Mutations in a minibinder against a Planctomycetota digoxigenin ferredoxin subunit

The target is the digoxigenin ferredoxin subunit from Planctomycetota, or possibly one domain of it.

Target sequence: MEFQTVAKVGDIPEGEGRCFPVSGTMVGLFLHNGEYFAINDFCPHMGASLSESPVAEDGSVMCSWHAWCFSIKDGTWLDNSKSGIKTPTYDVRVEGNEIQVAVPPPDTPKSTDSESADPTNADPEKAGEPDETPPERDSP

Starting binder sequence: NESAAIEFKLAMFKKLSDEEKIETYYRIRARIERIIKRNGGNLSPSQRRWIKRNEKWLERIEEVIKESQ

Predicted complex (target, then binder):
């Protein structure tokens, strides 16, 4: 697992996120209270882009399909934290003026329902559509 | 293609209970209001885009809620 530069300090305003392709994964990178956090950009529910959501004071972002909120810090689905449903999170560091993220390369798709397992292209216009797998995360 | 994505999104919304539909509506509306208030109406371009997209979404799901009543 190796760190890659994805952005410069200043590219992401406080309280916002941006998505970047990193090693075949779309990563949502957020700035919250001066600290950077990286999560998988795809909501585990229906695959909507999480980086498009502003970050709330508590460090949450909202997928607007069903108003699911996730912590950018640890990926927890905050509306039902007992479910164990989480978005993957990634290590972030700042080296000089560069924001770097470490994502394990997906040499093979982990799930057969991965939408773009091979392409690493960023496509912010098409965010959130490809993952049809509903989270079987326990919706009580 | 955009129409297909919206129709699938609506189909999944329609499967919610009446209570869940209403809760979803108010959660999204409350989030939009909070973003506007916190920024004093001084929204970034990405915040404006997110809000605009979700205001349109609220219109669509409001229609679904009214039809189920």
């Amino acid at each position: 697992m190796e760190f890659q530069t994805v952005a410069k300090v200043g590219d992401i305003p406080e309280g916002e996120g941006r998505c970047f392709p990193v090693s075949g994964t779309m990563v949502g990178l957020f700035l919250h209270n001066g600290e950077y956090f990286a999560i998988n950009d795809f909501c585990p529910h229906m695959g909507a882009s999480l980086s498009e959501s502003p970050v709330a004071e508590d460090g949450s972002v909202m997928c607007s399909w069903h108003a699911w909120c996730f912590s950018i810090k640890d990926g927890t689905w905050l509306d039902n934290s007992k479910s164990g449903i989480k978005t993957p999170t990634y290590d972030v560091r700042v080296e000089g003026n560069e924001i770097q993220v470490a994502v394990p390369p997906p040499d093979t798709p982990k799930s057969t329902d991965s939408e773009s397992a091979d392409p690493t292209n960023a496509d912010p216009e098409k965010a959130g559509e490809p993952d049809e797998t509903p989270p079987e995360r326990d919706s009580p | 293609n955009e129409s297909a994505a919206i129709e699938f999104k609506l189909a999944m919304f329609k499967k919610l209970s009446d209570e869940e539909k209403i809760e979803t509506y108010y959660r999204i509306r409350a989030r939009i209001e909070r973003i506007i208030k916190r920024n004093g109406g001084n929204l970034s371009p990405s915040q404006r885009r997110w809000i605009k997209r979700n205001e349109k979404w609220l219109e669509r799901i409001e229609e679904v809620i009214k039809e189920s009543q």

All structures and binding changes here come from computer prediction rather than laboratory measurement.

Trial 1 gives the binder glycine in place of Phe8, leucine in place of Met12, valine in place of Ile28 and valine in place of Ser44, and predicted binding is weaker. In the starting design, which remains the incumbent, Phe8 and Met12 of the first helix lie against target Met46, with Phe8 also meeting target Trp65. Ile28 touches target Ser64, and Ser44 hydrogen-bonds to target Glu16. The variant cannot be placed reliably, so loss of the aromatic ring is only one possible cause.

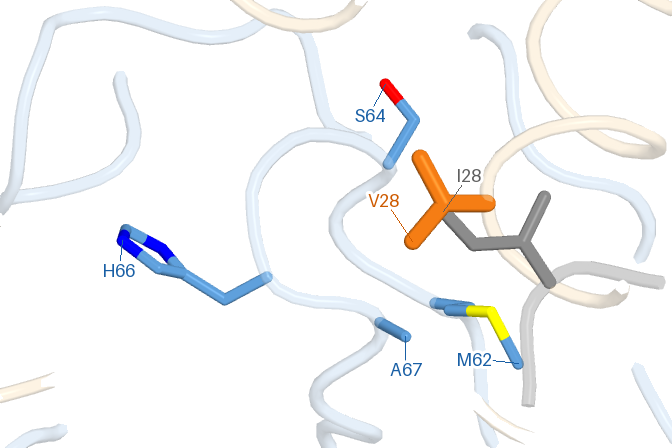
Valine (orange) in place of binder Ile28 (gray), with target Met62, Ser64, His66 and Ala67 in blue. Dashes in these pictures mark polar contacts in a single prediction; the description keeps to bonds found in a majority of the models.

Trial 2, with aspartate in place of both Phe13 and Asn54, scores below the incumbent. Phe13 only grazes target His66, while Asn54 in the third helix hydrogen-bonds to target Ser64. Aspartate lacks asparagine's donor group and is a poor substitute for a hydrophobic ring, but with no dependable model of the complex, neither explanation can be confirmed.

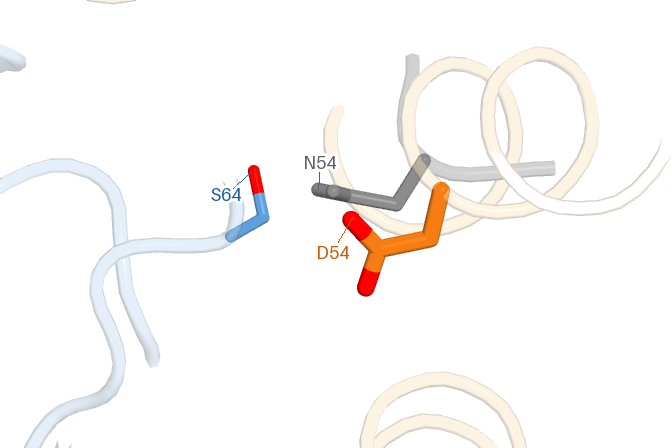
Aspartate in place of binder Asn54 near target Ser64, with the variant overlaid on the earlier design's pose.

Trial 3 puts aspartate in place of Asn1, valine in place of Ile28, threonine in place of Arg34 and glycine in place of Ser46. Predicted binding is about the same, and the incumbent stays. Val28 keeps the contact with target Ser64, position 1 has no lasting partner, and Thr34 gives up only a faint touch on target Ala56. Gly46 loses a hydrogen bond to target Glu16, which suggests that this bond contributes little.

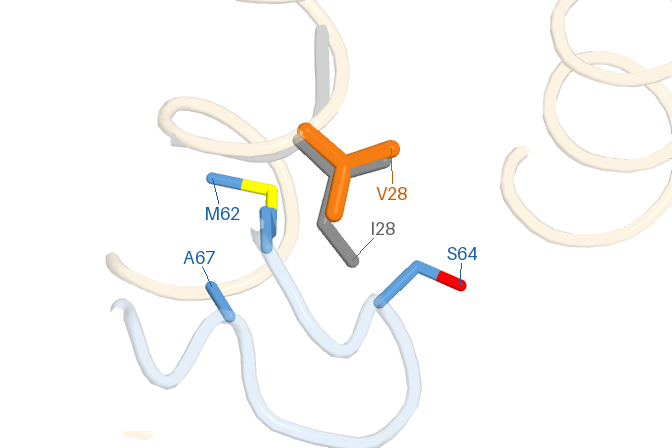
Valine in place of binder Ile28, beside target Met62, Ser64 and Ala67.

In trial 4, valine in place of Phe13 and phenylalanine in place of Arg27 are predicted to diminish binding. Arg27, in the second helix, rests on target Ala67 and forms a salt bridge with target Asp79. The variant's position is uncertain. A rigid ring may fit poorly there, or the binder's fold may need Phe13, which hardly reaches the target.

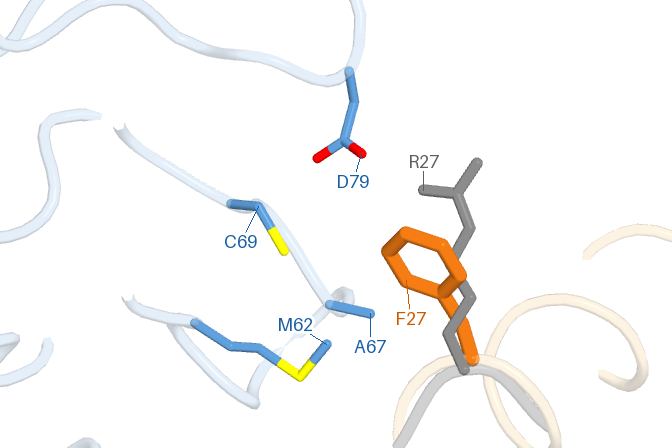
Phenylalanine in place of binder Arg27, overlaid on the earlier pose, with target Met62, Ala67, Cys69 and Asp79.

Trial 5 introduces glutamate in place of Lys9 and methionine in place of Leu16, and the predicted effect is negative. Lys9 lies along target Trp65, and the loop residue Leu16 meets target His66. Reversing a positive charge may be unfavorable against this acidic target, although the variant yields no trustworthy contacts to test the idea.

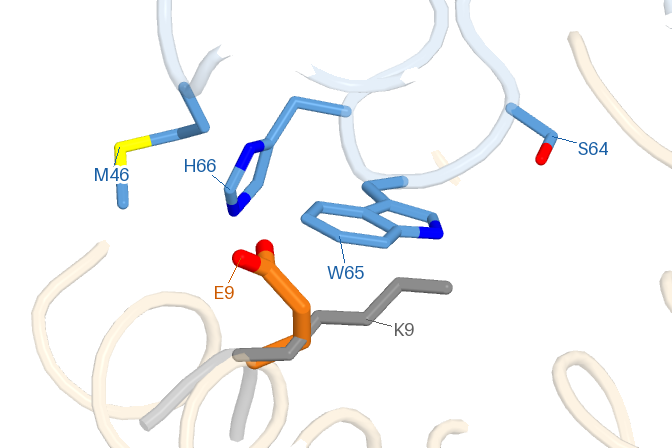
Glutamate in place of binder Lys9, with target Met46, Ser64, Trp65 and His66.

Trial 6 makes one mutation, lysine in place of Ser46, and predicted binding is stronger. Near the start of the third helix, serine's hydrogen bond to target Glu16 gives way to bonds with the backbone of target Gly17 and Ser51 and packing against target Glu52. Lysine's length probably lets its amine reach carbonyls that serine cannot. Elsewhere, binder Ile28 gains contact with target Met62, and binder Trp50 loses contact with target Glu52. This variant becomes the incumbent.

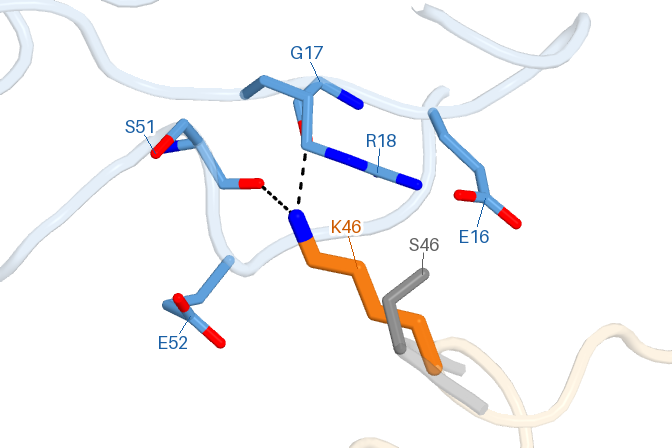
Lysine in place of binder Ser46, among target Glu16, Gly17, Arg18, Ser51 and Glu52.

Trial 7 combines proline in place of Lys9, methionine in place of Ile28, asparagine in place of Arg34 and threonine in place of Ser44, and it scores below the incumbent. Pro9 still touches target Trp65, and Thr44 keeps the bond to target Glu16, but Met28 loses target Ala67. Arg34 forms salt bridges with target Glu57 and Asp58 in this incumbent, and Asn34 makes neither. Those losses, or proline's disruption of the first helix, could account for the decline.

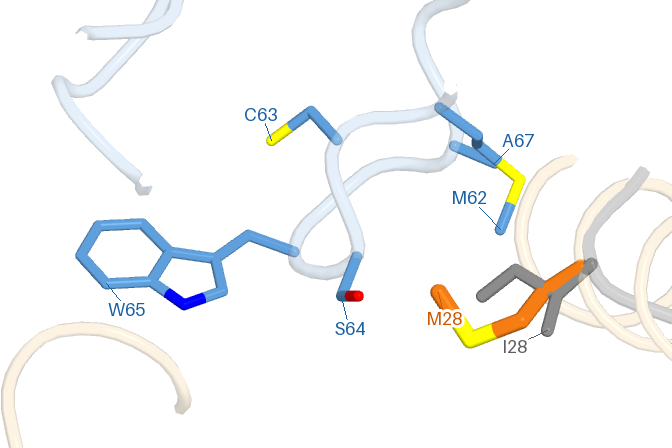
Methionine in place of binder Ile28, near target Met62, Ser64 and Ala67.

With leucine in place of Phe8 and proline in place of Leu16, predicted binding in trial 8 is far weaker. The original residues cover target Trp65 and His66, respectively, and the variant has no reliable bound arrangement. Leucine offers no flat aromatic face, and proline restricts the loop backbone, so either could disturb this patch.

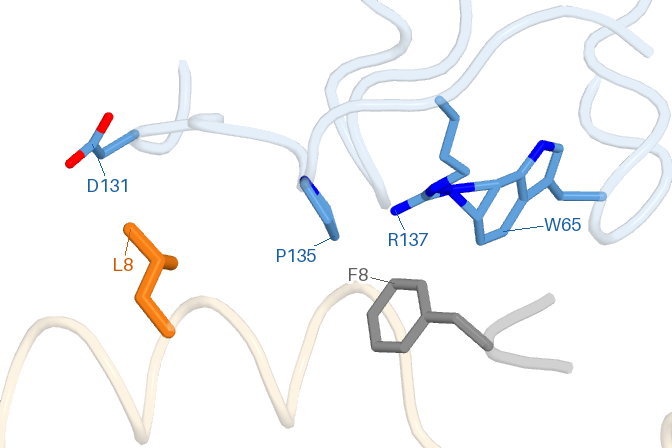
Leucine in place of binder Phe8, overlaid on the earlier pose, with target Trp65, Asp131, Pro135 and Arg137.

Trial 9 tests phenylalanine in place of Thr24 and tyrosine in place of Arg34, with a strongly negative predicted effect. Thr24 sits against target His66, where a large ring may not fit, and tyrosine cannot replace the salt bridges to target Glu57 and Asp58. Both readings rest on the incumbent's contacts, because the variant's are unresolved.

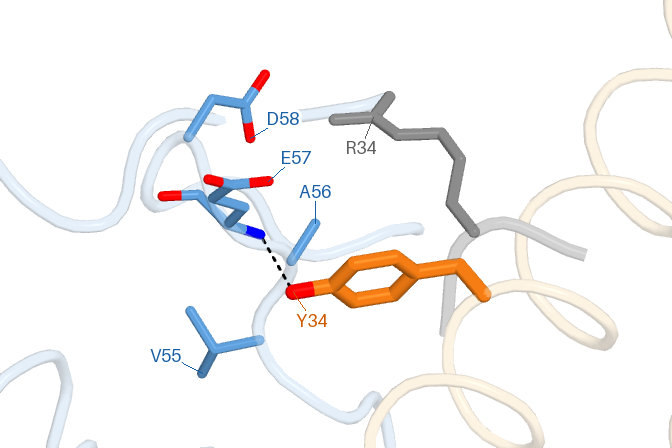
Tyrosine in place of binder Arg34, beside target Val55, Ala56, Glu57 and Asp58.

Trial 10, carrying tryptophan in place of Lys9 and histidine in place of Ser44, scores far below the incumbent. Bulky rings replace a flexible chain beside target Trp65 and a small loop hydroxyl bonded to target Glu16. Crowding is plausible at either site, but the modelled complex is too uncertain to show it.

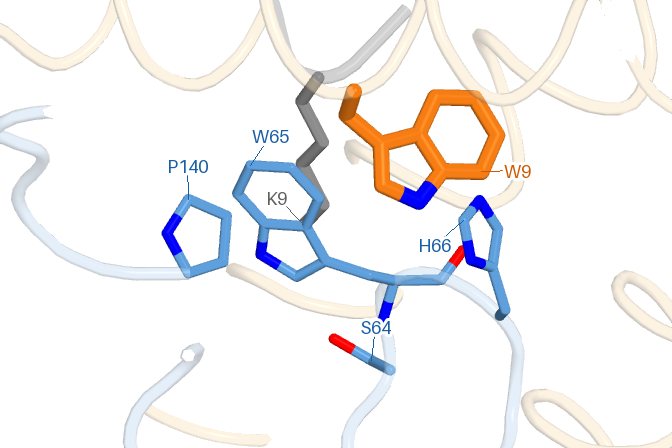
Tryptophan in place of binder Lys9, overlaid on the earlier pose, with target Ser64, Trp65 and His66.

In trial 11, methionine in place of Arg27 and tyrosine in place of Asn39 are predicted to boost binding, and both are carried forward. Met27 stays against target Ala67 and Asp79 without the salt bridge. Where Asn39 has no stable partner, Tyr39 lies on target Gly15 and hydrogen-bonds to the backbone of target Val55. Binder Gln47 also gains a bond to the backbone of target Gly15 and contact with target Glu16. The wider interface may explain the gain, though the two mutations are not tested separately.

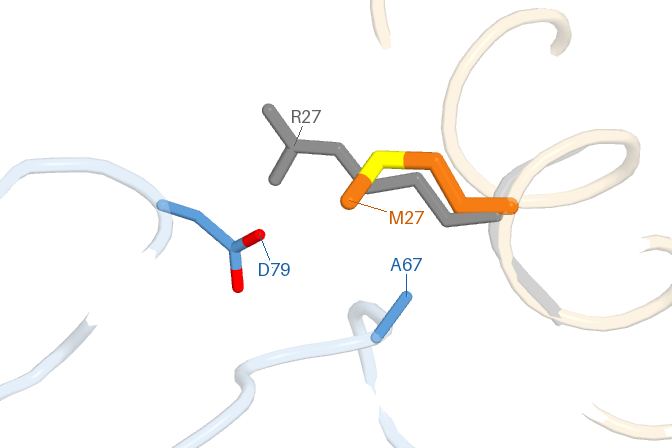
Methionine in place of binder Arg27, with target Ala67 and Asp79.

Trial 12 puts aspartate in place of Phe8 and glutamine in place of Arg31, and predicted binding is weaker. Asp8 loses target Met46 and scarcely reaches target Trp65, which binder Met12 now touches. Gln31 keeps contact with target Met62 and a hydrogen bond to target Ser60, but loses the bond to that serine's backbone. The salt bridge from binder Arg53 to target Glu52 also disappears. Lost hydrophobic packing at position 8 is a likely contributor.

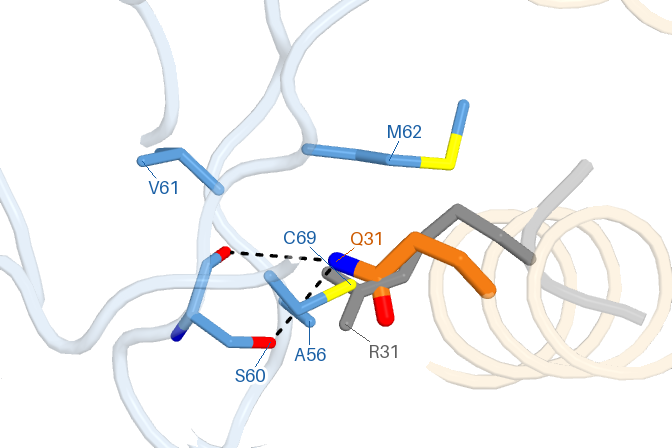
Glutamine in place of binder Arg31, among target Ala56, Ser60, Val61, Met62 and Cys69.

Phenylalanine in place of Ile35 and tyrosine in place of Trp50 give trial 13 a strongly negative predicted effect. Both original residues press on target Pro54, with Ile35 also meeting target Ala56 and Trp50 meeting target Ser53 and Met62. No credible placement emerges for the variant. Enlarging one side chain while shrinking the other may spoil a close fit around the proline.

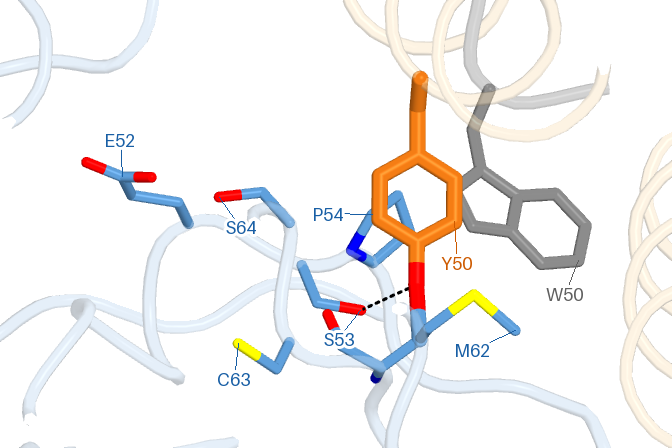
Tyrosine in place of binder Trp50, near target Glu52, Ser53, Pro54 and Met62.

Trial 14, with threonine in place of Ser44 and methionine in place of Gln47, scores above the incumbent and replaces it. Thr44 retains the hydrogen bond to target Glu16 and adds packing against that residue and target Pro13. Met47 gives up the backbone bond to target Gly15 and the contact with target Glu16, lying instead across target Gly15 and Pro54. Added nonpolar contact seems to suit this patch, although neither mutation can be credited alone.

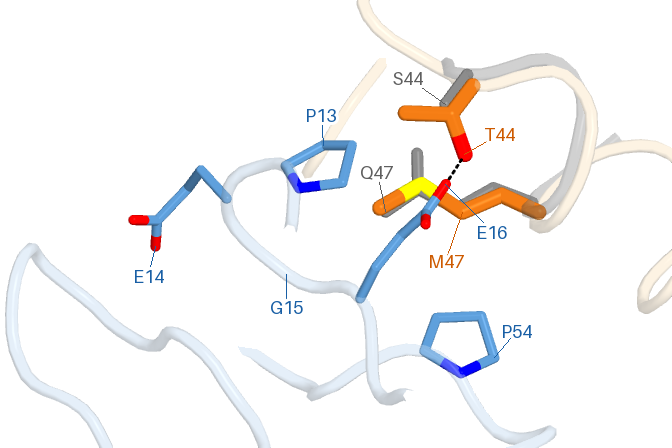
Methionine in place of binder Gln47 and threonine in place of binder Ser44, with target Pro13, Gly15, Glu16 and Pro54.

Trial 15 tests asparagine in place of Met27, and predicted binding is essentially unchanged, so the incumbent keeps methionine. Packing against target Ala67 and Asp79 dwindles to glancing contact with target Met62 and Ala67. Position 27 therefore appears to carry little of the interface.

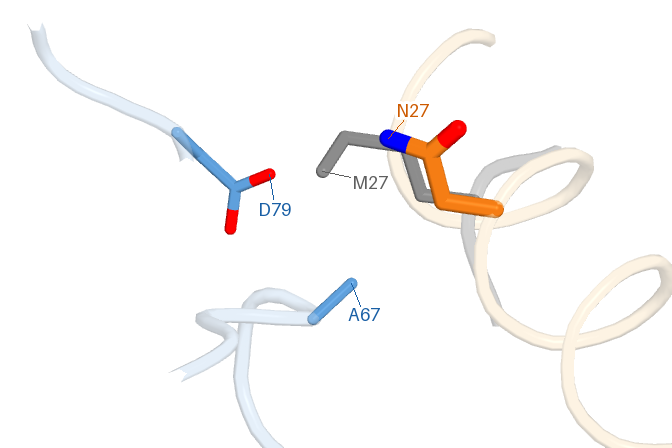
Asparagine in place of binder Met27, with target Ala67 and Asp79.

In trial 16, glutamate in place of Arg31 and phenylalanine in place of Trp50 are predicted to diminish binding sharply. Phe50 keeps tryptophan's partners and adds target Glu52, whereas Glu31 still touches target Met62 but no longer bonds to target Ser60. Binder Arg34 loses its salt bridges, and binder Ile35 loses target Ala56, whose backbone now bonds to binder Arg38. A negative charge near target Glu57 and Asp58 may unsettle this region, though the smaller ring at position 50 could also contribute.

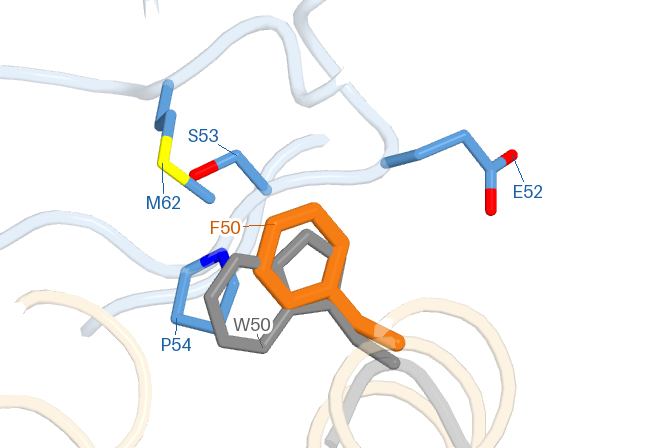
Phenylalanine in place of binder Trp50, beside target Glu52, Ser53, Pro54 and Met62.

Trial 17 brings serine in place of Asn1, glutamate in place of Met12, asparagine in place of Met27 and phenylalanine in place of Arg31. The predicted effect is positive, and all four pass into the new incumbent. Phe31 exchanges arginine's hydrogen bonds for packing against target Ala56, Ser60, Val61, Met62 and Cys69. Glu12 keeps target Trp65 and adds target Met46, Ser1 has no steady partner, and Asn27, neutral alone in trial 15, again only brushes the target. A ring covering a largely nonpolar patch is the most plausible explanation, but no variant isolates it.

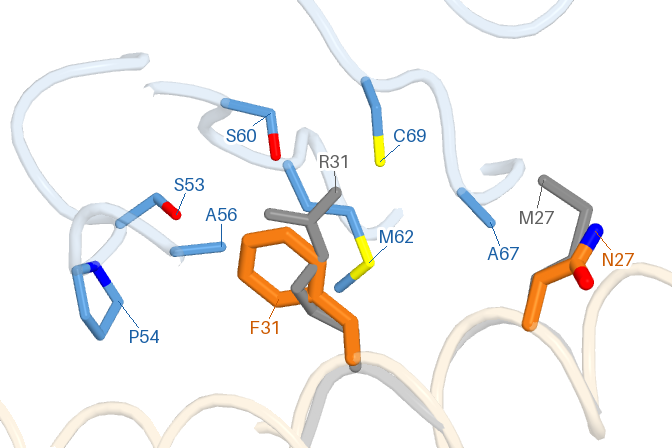
Phenylalanine in place of binder Arg31 and asparagine in place of binder Met27, with target Ala56, Ser60, Met62, Ala67 and Cys69.

Trial 18, with valine in place of Thr24 and alanine in place of Ile28, scores about level with the incumbent and is not adopted. Val24, similar in shape to threonine, still meets target His66. Ala28 keeps target Met62 but loses target Ala67, while binder Arg38 gains hydrogen bonds to the backbone of target Val55 and Ala56. These changes may be minor, or they may offset each other.

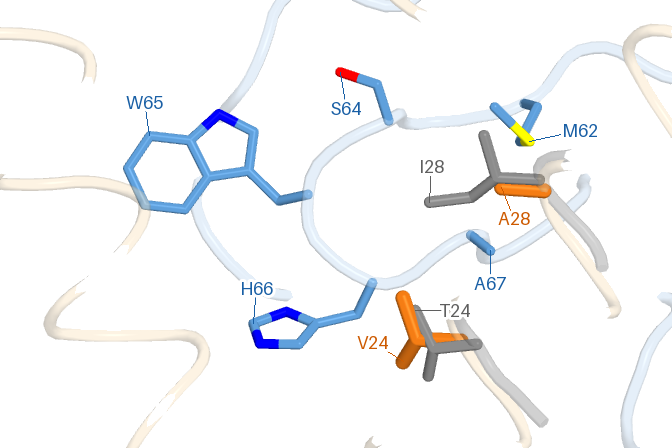
Alanine in place of binder Ile28 and valine in place of binder Thr24, with target Met62, His66 and Ala67.

The best design overall comes from trial 17. Its modelled interface is confident, and its predicted binding is far stronger than that of the starting binder, from which it differs by Ser1, Glu12, Asn27, Phe31, Tyr39, Thr44, Lys46 and Met47.

Final binder sequence: SESAAIEFKLAEFKKLSDEEKIETYYNIRAFIERIIKRYGGNLTPKMRRWIKRNEKWLERIEEVIKESQ

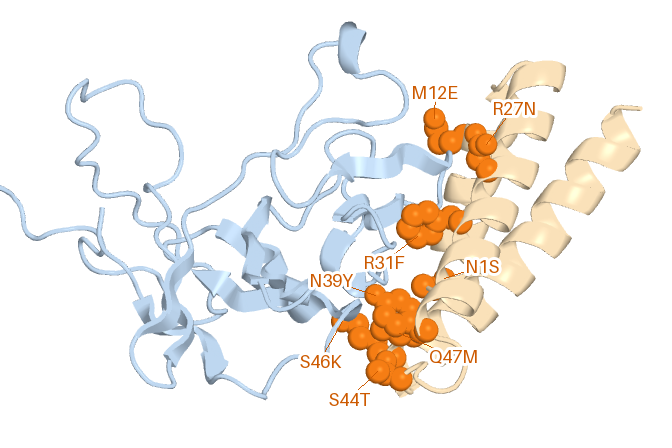
The final complex, with the target pale blue, the binder pale orange and the side chains that differ from the start as orange spheres.

Against this target, the predictions favor a hydrophobic center, with binder Phe31, Ile35, Met47 and Trp50 covering the surface around target Pro54, Ala56 and Met62, and Tyr39 extending to target Gly15 and Val55. They also favor keeping binder Phe8, Lys9 and Leu16 against target Trp65 and His66. Around these patches they favor polar partners: lysine at binder position 46 to reach the target backbone, a small hydroxyl side chain at 44 for target Glu16, and arginine at 34 for target Glu57 and Asp58. Binder Asn54 and Trp57 hydrogen-bond to target Ser64 in both the starting and final designs. Binder positions 1, 27 and 28 tolerate smaller side chains.

The predictions disfavor variants that remove the ring at binder position 8, shrink Trp50, put proline at 9 or 16, place acids at 8, 9, 13, 31 or 54, or add rings at 9, 24, 27, 34, 35 or 44. Each of these cautions comes from combined mutations, and lysine at 46 is the only predicted gain traced to a single change.